The target was an ASCH domain-containing protein from an unclassified Amycolatopsis, and the binder was a nanobody. All structures and binding outcomes described here were predicted from modeled complexes, not measured.

Target sequence: MAALLLADQPVLALTVRPPWSQFLAAGIKRVENRTWEPPRGWRGRLVIHAGVRLDYRGFWFGARLGYRVDEDEVARGEYLAVADLADVHRPGPDCVADCAGWGEADCFHWVLSGTRRITSVEGRGRQKLFVPPPDVRELALAA

Starting nanobody, numbered sequentially along its chain: QVQLQESGGGLVQPGGSLRLSCAASGTTFIVDQMGWYRQAPGKERELVASIRYNGRAKYAESVEGRFTISRDNVKNTLYLQMNSLKPEDTAMYYCRDQLTNSWGQGTQVTVSS

The predicted pose of the binder on its target:
Amino acid sequence: MAALLLADQPVLALTVRPPWSQFLAAGIKRVENRTWEPPRGWRGRLVIHAGVRLDYRGFWFGARLGYRVDEDEVARGEYLAVADLADVHRPGPDCVADCAGWGEADCFHWVLSGTRRITSVEGRGRQKLFVPPPDVRELALAA
Amino acid sequence: QVQLQESGGGLVQPGGSLRLSCAASGTTFIVDQMGWYRQAPGKERELVASIRYNGRAKYAESVEGRFTISRDNVKNTLYLQMNSLKPEDTAMYYCRDQLTNSWGQGTQVTVSS
């Protein structure tokens, strides 16, 4: 599927390393950090996919904020939630309140809103933005 | 922040059934991993059952086969179906959100002959 076709999609997915994926799916993390922007300025419904590889920095970060995340219970290899991607910016005057707590200085801040859970679907993720499996896409559109 | 409210407890004869509910509310916070715990007088609080968002459940050995945990992610509600109740199931039952370590106020289950 060509990159131009991705920008035309109403729903795309992003693989996020646990526990960051869990924080996003719970709606407590509303800023995702990436060193890249969506192709052609894409905005739309973003499905959160929990990857299989953990990011142990996230457990430490969550604990500092008072969140308990059990490594044995964290979702891996699953599509968890959908949010609306309305804004992407670099740190600076465009930052919103959530950027102060969750945004990183050397990343684009992907600002998410309206996070809601979907029926979880097991499946592999992919790098960057990708078209989710058809059943996940339908859940995200209905959400 | 999440607020948890249990309901459905009561007095029941041995062999009877009860269905507990836990309504999760608050801001737009979506809870992920949840569980039921119980505490009998003079004992420590113990895990009864837990369930992930995708429906995967775990049970304490003492309740496996008799209790069923479930969740409705749209209603943000957790359930515990308790069948074949025994006097030793008598306890205060608590709902817990693991992520935020939030607890409900509890609902009493009393099984007496």

The site on the target included a hydrophobic patch (Phe23, Ile28 and Tyr67), an acidic stretch (Asp70, Asp72, Glu73 and Glu78) and the basic residues Arg68 and Arg117. The nanobody met it with all three binding loops, CDR1, CDR2 and CDR3. Each candidate was made by mutating the best design so far and was compared with it.

## Position 99

With the starting nanobody as the baseline, serine in place of Leu99 sharply lowered predicted affinity. This CDR3 leucine had rested against the target's Phe23 and Tyr67 while its backbone hydrogen-bonded to that of target Arg68. The variant had no reliable binding orientation, probably because small, polar serine could not cover the aromatic patch.

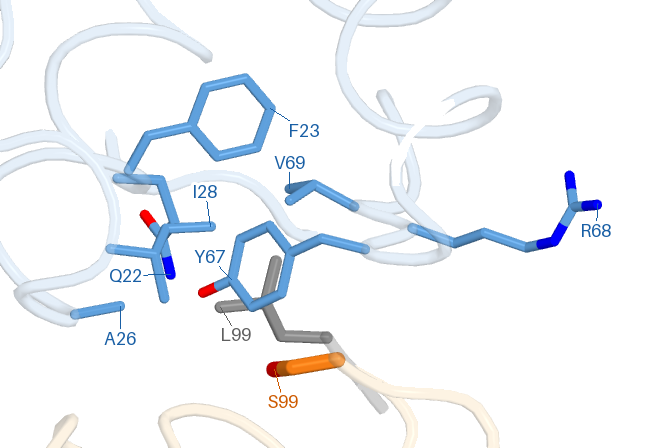
Serine (orange) in place of Leu99 (gray), with target residues including Phe23, Tyr67 and Arg68 in blue. Here and below, any dashes link polar atoms that lie close in one sampled model; the text counts only contacts that most of the models share.

## Positions 98 and 101

For lysine in place of Gln98 and glutamine in place of Asn101, the affinity prediction was an improvement, and both CDR3 mutations were kept. Gln98 had only grazed the target, whereas lysine formed salt bridges with its Asp70 and Glu73. Residue 101 stayed against target Arg68. Elsewhere, binder Gln33 gained a hydrogen bond to target Glu73, and binder Arg56 a salt bridge to target Glu122. Charge pairing plausibly helped, although neither mutation was tested alone.

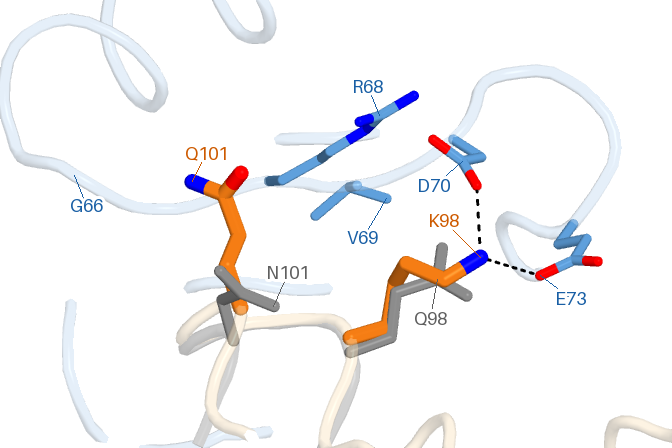
Lysine in place of Gln98 and glutamine in place of Asn101, with target Arg68, Asp70 and Glu73.

## Position 53

On this prediction, glutamine in place of Tyr53 would make binding much weaker. The CDR2 tyrosine had lain against target Arg117, and the variant could not be placed with confidence. An aromatic ring offers arginine a broad, flat surface, which flexible glutamine presumably failed to supply.

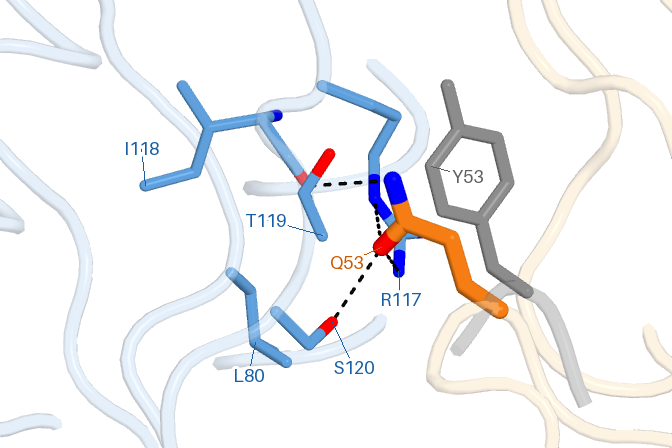
Glutamine in place of Tyr53, near target Arg117, Ile118 and Ser120.

## Position 30

With valine in place of Ile30, predicted affinity was roughly maintained, and the mutation was not adopted. The CDR1 isoleucine had touched target Ala26, Thr115, Arg116 and Arg117, with a backbone hydrogen bond to Ala26. Valine held no lasting contact, but binder Asp32 and Arg52 settled against target Gln22 and Ala75, respectively, perhaps compensating.

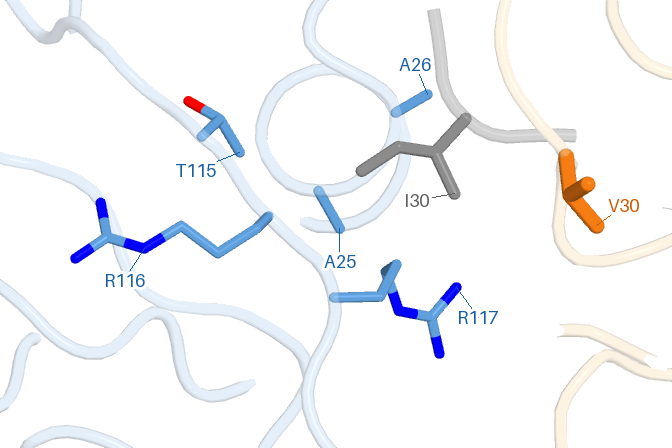
Valine in place of Ile30, near target Ala26 and Arg117.

## Position 54

Against the best design so far, leucine in place of Asn54 greatly lowered predicted affinity. The CDR2 asparagine had hydrogen-bonded to target Glu78, and no dependable complex emerged without it. Leucine's side chain cannot donate such a bond and was probably a poor neighbor for the carboxylate.

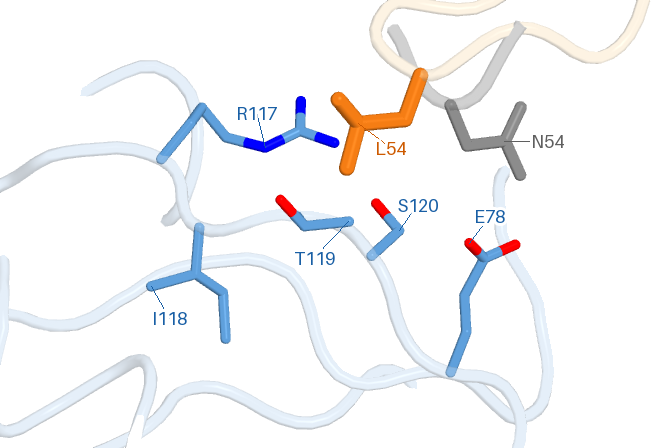
Leucine in place of Asn54, laid onto the earlier design's pose near target Glu78 and Arg117.

## Position 30 again

For threonine in place of Ile30, predicted affinity showed no real departure from the best design so far, and isoleucine stayed. Threonine preserved the backbone hydrogen bond to target Ala26 but gave up the surrounding packing, while binder Phe29 reached target Gly27 and binder Lys98 reached target Arg68. Like valine, it suggested that isoleucine's bulk was dispensable.

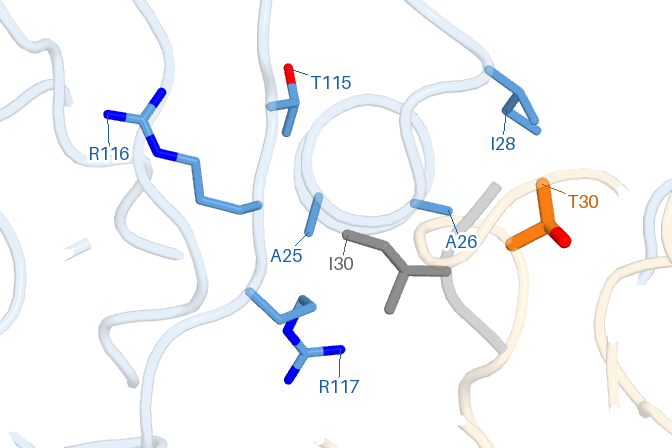
Threonine in place of Ile30, near target Ala26, Ile28 and Arg117.

## Position 53 again

Histidine in place of Tyr53 would, by this prediction, make binding weaker. Histidine still leaned on target Arg117, but in CDR1, Phe29 lost target Ile28 and Ile30 lost its packing and hydrogen bond with target Ala26. The smaller, more polar ring may have shifted how the nanobody sat.

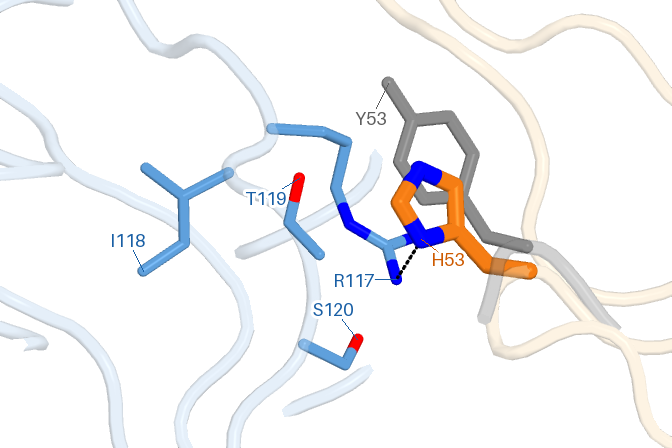
Histidine in place of Tyr53, near target Arg117 and Ser120.

## Positions 32 and 33

With glutamine in place of Asp32 and arginine in place of Gln33, computed affinity decreased steeply. In CDR1, Asp32 had made a salt bridge with target Arg117 and a hydrogen bond with target Gln22, while Gln33 had hydrogen-bonded to target Glu73. The variant found no convincing orientation. The lost negative charge, the bulky arginine or both could have been responsible.

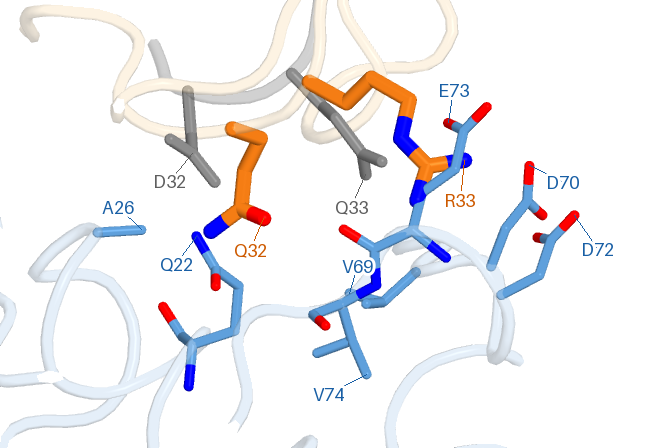
Glutamine in place of Asp32 and arginine in place of Gln33, laid onto the earlier design's pose near target Gln22 and Glu73.

## Positions 53 and 56

Relative to the best design so far, alanine in place of Tyr53 with lysine in place of Arg56 lowered predicted affinity. Alanine lost the packing against target Arg117 and only brushed target Ser120, and lysine did not keep the salt bridge to target Glu122. CDR1 also rearranged, with Thr28 and Val31 taking over contacts with target Ile28 and Ala26 from binder Phe29 and Ile30. The effects of the two mutations could not be separated.

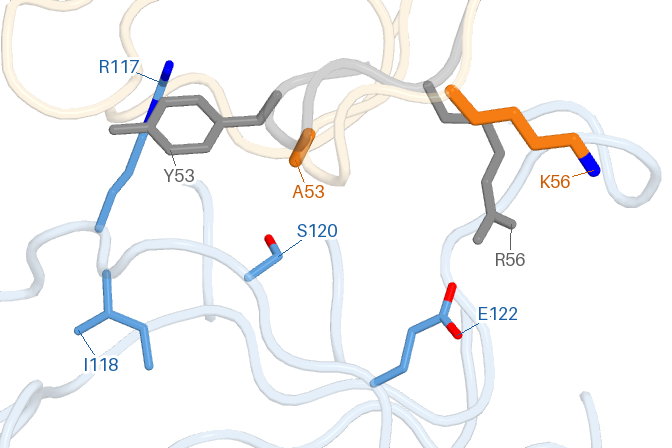
Alanine in place of Tyr53 and lysine in place of Arg56, near target Arg117, Ser120 and Glu122.

## Positions 52 and 98

For lysine in place of Arg52 and tyrosine in place of Lys98, the affinity prediction was a large decline. Arg52, in CDR2, had paired with target Glu78, and Lys98 with target Asp70 and Glu73. The variant's placement was uncertain. Poor accommodation of tyrosine or the shorter reach of lysine along the acidic stretch might have been the cause.

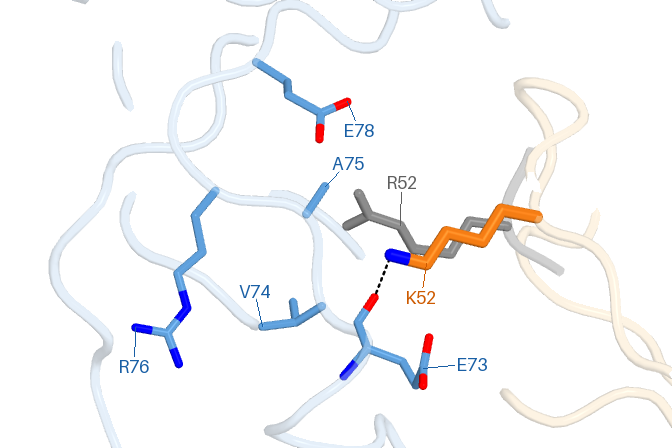
Lysine in place of Arg52, near target Glu73, Ala75 and Glu78.

## Positions 29 and 99

On this prediction, asparagine in place of Phe29 and alanine in place of Leu99 would make binding far weaker. Both original residues had touched target Ile28, and leucine had also covered target Phe23 and Tyr67. No trustworthy complex resulted, consistent with a loss of hydrophobic packing at either position or both.

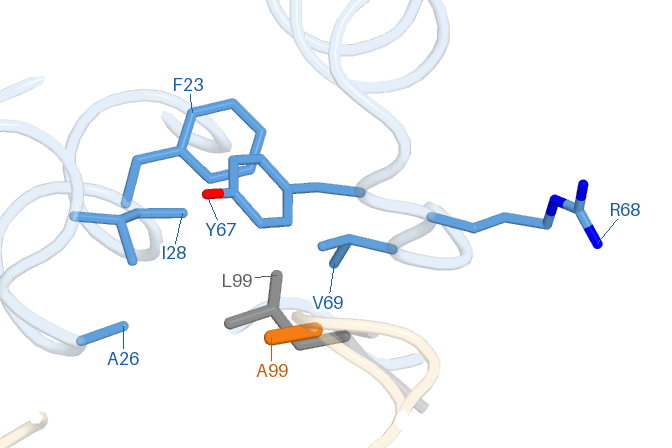
Alanine in place of Leu99, near target Phe23, Ile28 and Tyr67.

## Position 99 again

With glycine in place of Leu99, modeled affinity decreased greatly, and the binding orientation was unresolved. Glycine could in principle keep the backbone hydrogen bond to target Arg68, but offered the hydrophobic patch no side chain. Together with the serine result, this pointed to leucine's side chain as an anchor.

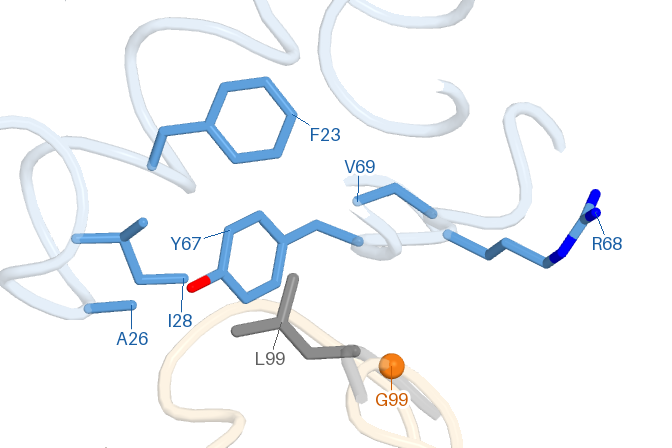
Glycine in place of Leu99, near target Phe23, Tyr67 and Arg68.

## Position 31

With the best design so far as the baseline, leucine in place of Val31 raised predicted affinity and was carried forward. Neither residue at this CDR1 position touched the target consistently, so direct contacts did not explain the gain. Elsewhere, binder Phe29 met target Tyr67, binder Asp32 packed against target Gln22, and binder Gln101 hydrogen-bonded to target Arg68. A close approach of like charges between binder Arg96 and target Arg68 disappeared, as did the salt bridge from binder Lys98 to target Glu73. Leucine may have acted by adjusting the loops.

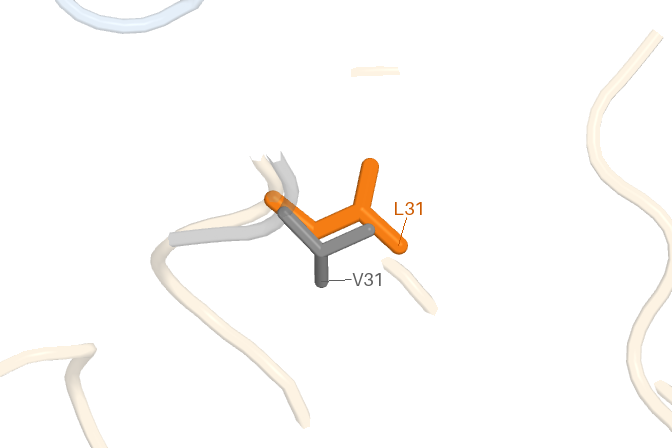
Leucine in place of Val31, with no target residue close enough to be drawn.

## Position 98

For glutamate in place of Lys98, predicted affinity hardly departed from that of the best design so far, and lysine remained. The salt bridge to target Asp70 vanished, and glutamate only skimmed target Arg68. The contacts did not explain this tolerance of charge reversal, which suggested that a positive charge was not essential here.

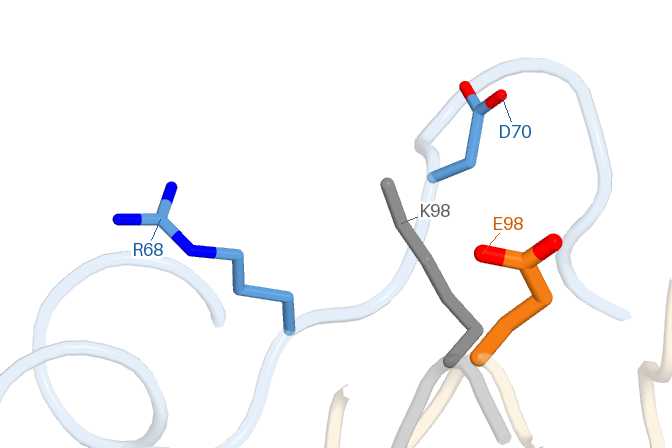
Glutamate in place of Lys98, near target Arg68 and Asp70.

## Position 52

Methionine in place of Arg52 would, as modeled, make binding stronger, and it was kept. By this stage the arginine made only glancing contact with target Glu73 and Ala75, whereas methionine fitted against both and the intervening Val74. Its flexible, nonpolar chain seemed to suit that surface better than a charge without a steady partner. Among other shifts, binder Lys58 gained a salt bridge to target Asp72 and binder Lys98 recovered its bridge to target Glu73, while binder Phe29 left target Tyr67.

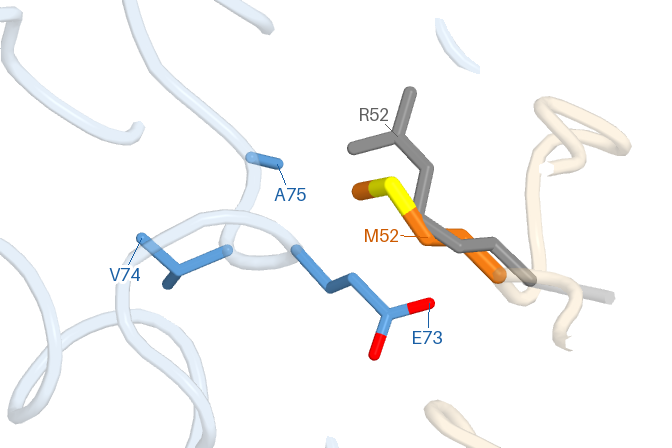
Methionine in place of Arg52, with target Glu73, Val74 and Ala75.

## Positions 30 and 33

With threonine in place of Ile30 and valine in place of Gln33, predicted affinity increased, and both mutations were retained. Threonine kept the backbone hydrogen bond to target Ala26 and the contact with target Arg117. Valine gave up glutamine's hydrogen bonds to the target backbone at Asp70 and Glu73 but still lay against Glu73. Binder Lys58 added a salt bridge to target Asp70, and binder Phe29 and Asp32 met target Gly27 and Gln22, respectively. Threonine's earlier neutrality hinted at a role for valine, but the surrounding design had since changed, leaving the credit uncertain.

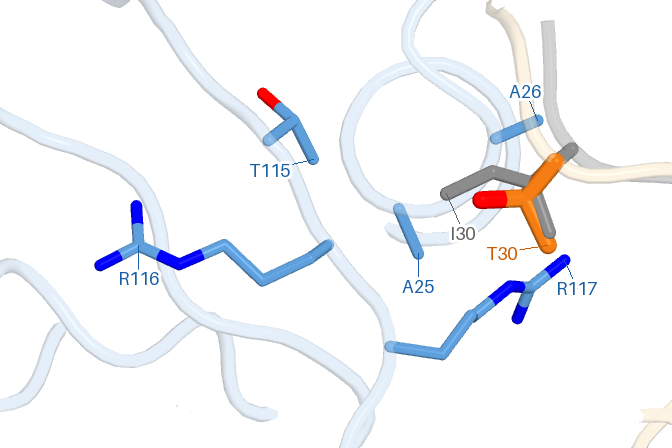
Threonine in place of Ile30, near target Ala26, Arg116 and Arg117.

## Position 50

Compared with the best design so far, isoleucine in place of Ser50 lowered predicted affinity by a wide margin. The CDR2 serine had hydrogen-bonded to target Glu73, which isoleucine could only press against. Binder Lys58 also lost its salt bridge to target Asp70 and its packing against target Glu73. The bulky, nonpolar group probably deprived the carboxylate of a partner and disturbed the nearby lysine.

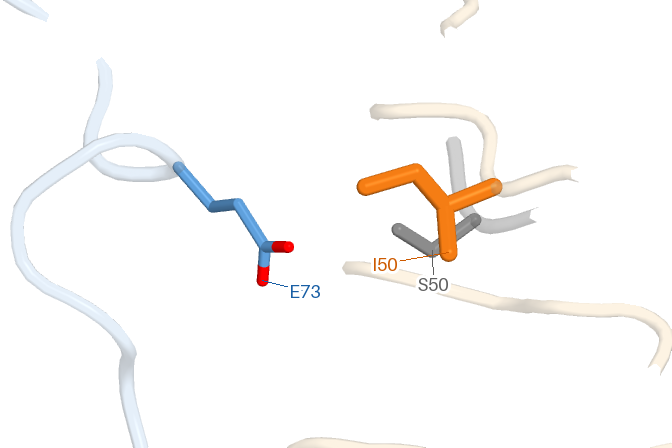
Isoleucine in place of Ser50, beside target Glu73.

## The final design and the target's preferences

The best design overall carried Thr30, Leu31, Val33, Met52, Lys98 and Gln101. It was predicted to bind far better than the starting nanobody, through a confidently modeled interface.

Final sequence: QVQLQESGGGLVQPGGSLRLSCAASGTTFTLDVMGWYRQAPGKERELVASIMYNGRAKYAESVEGRFTISRDNVKNTLYLQMNSLKPEDTAMYYCRDKLTQSWGQGTQVTVSS

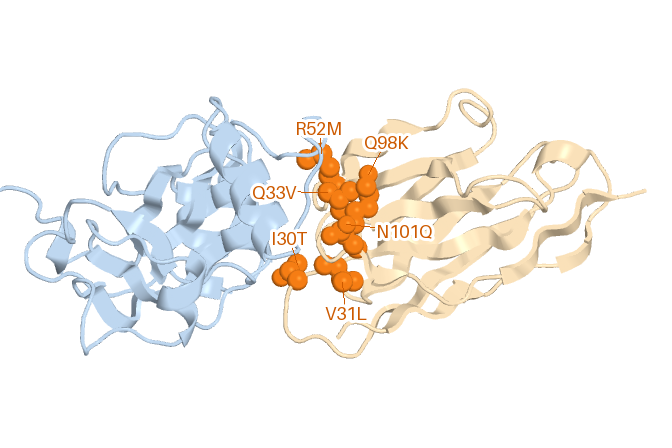
The whole final complex, with the target pale blue, the binder pale orange and side chains that differ from the start as orange spheres.

The predictions favored a sizable hydrophobic side chain, leucine, at binder position 99 to cover target Phe23, Ile28 and Tyr67, and tyrosine at 53 against target Arg117. Along the acidic stretch they favored compact hydrogen-bond donors, Ser50 for target Glu73 and Asn54 for target Glu78, with nonpolar packing from binder Met52. Binder Asp32 and Lys58 supplied complementary charges, though neither was tested alone, and leucine was preferred at 31 despite lacking steady contact. Positions 30 and 98 tolerated some variation. The changes to avoid, on these predictions, were shrinking Leu99, replacing Tyr53 with smaller or more polar residues, putting bulky hydrophobic groups at 50 or 54, and combining glutamine at 32 with arginine at 33.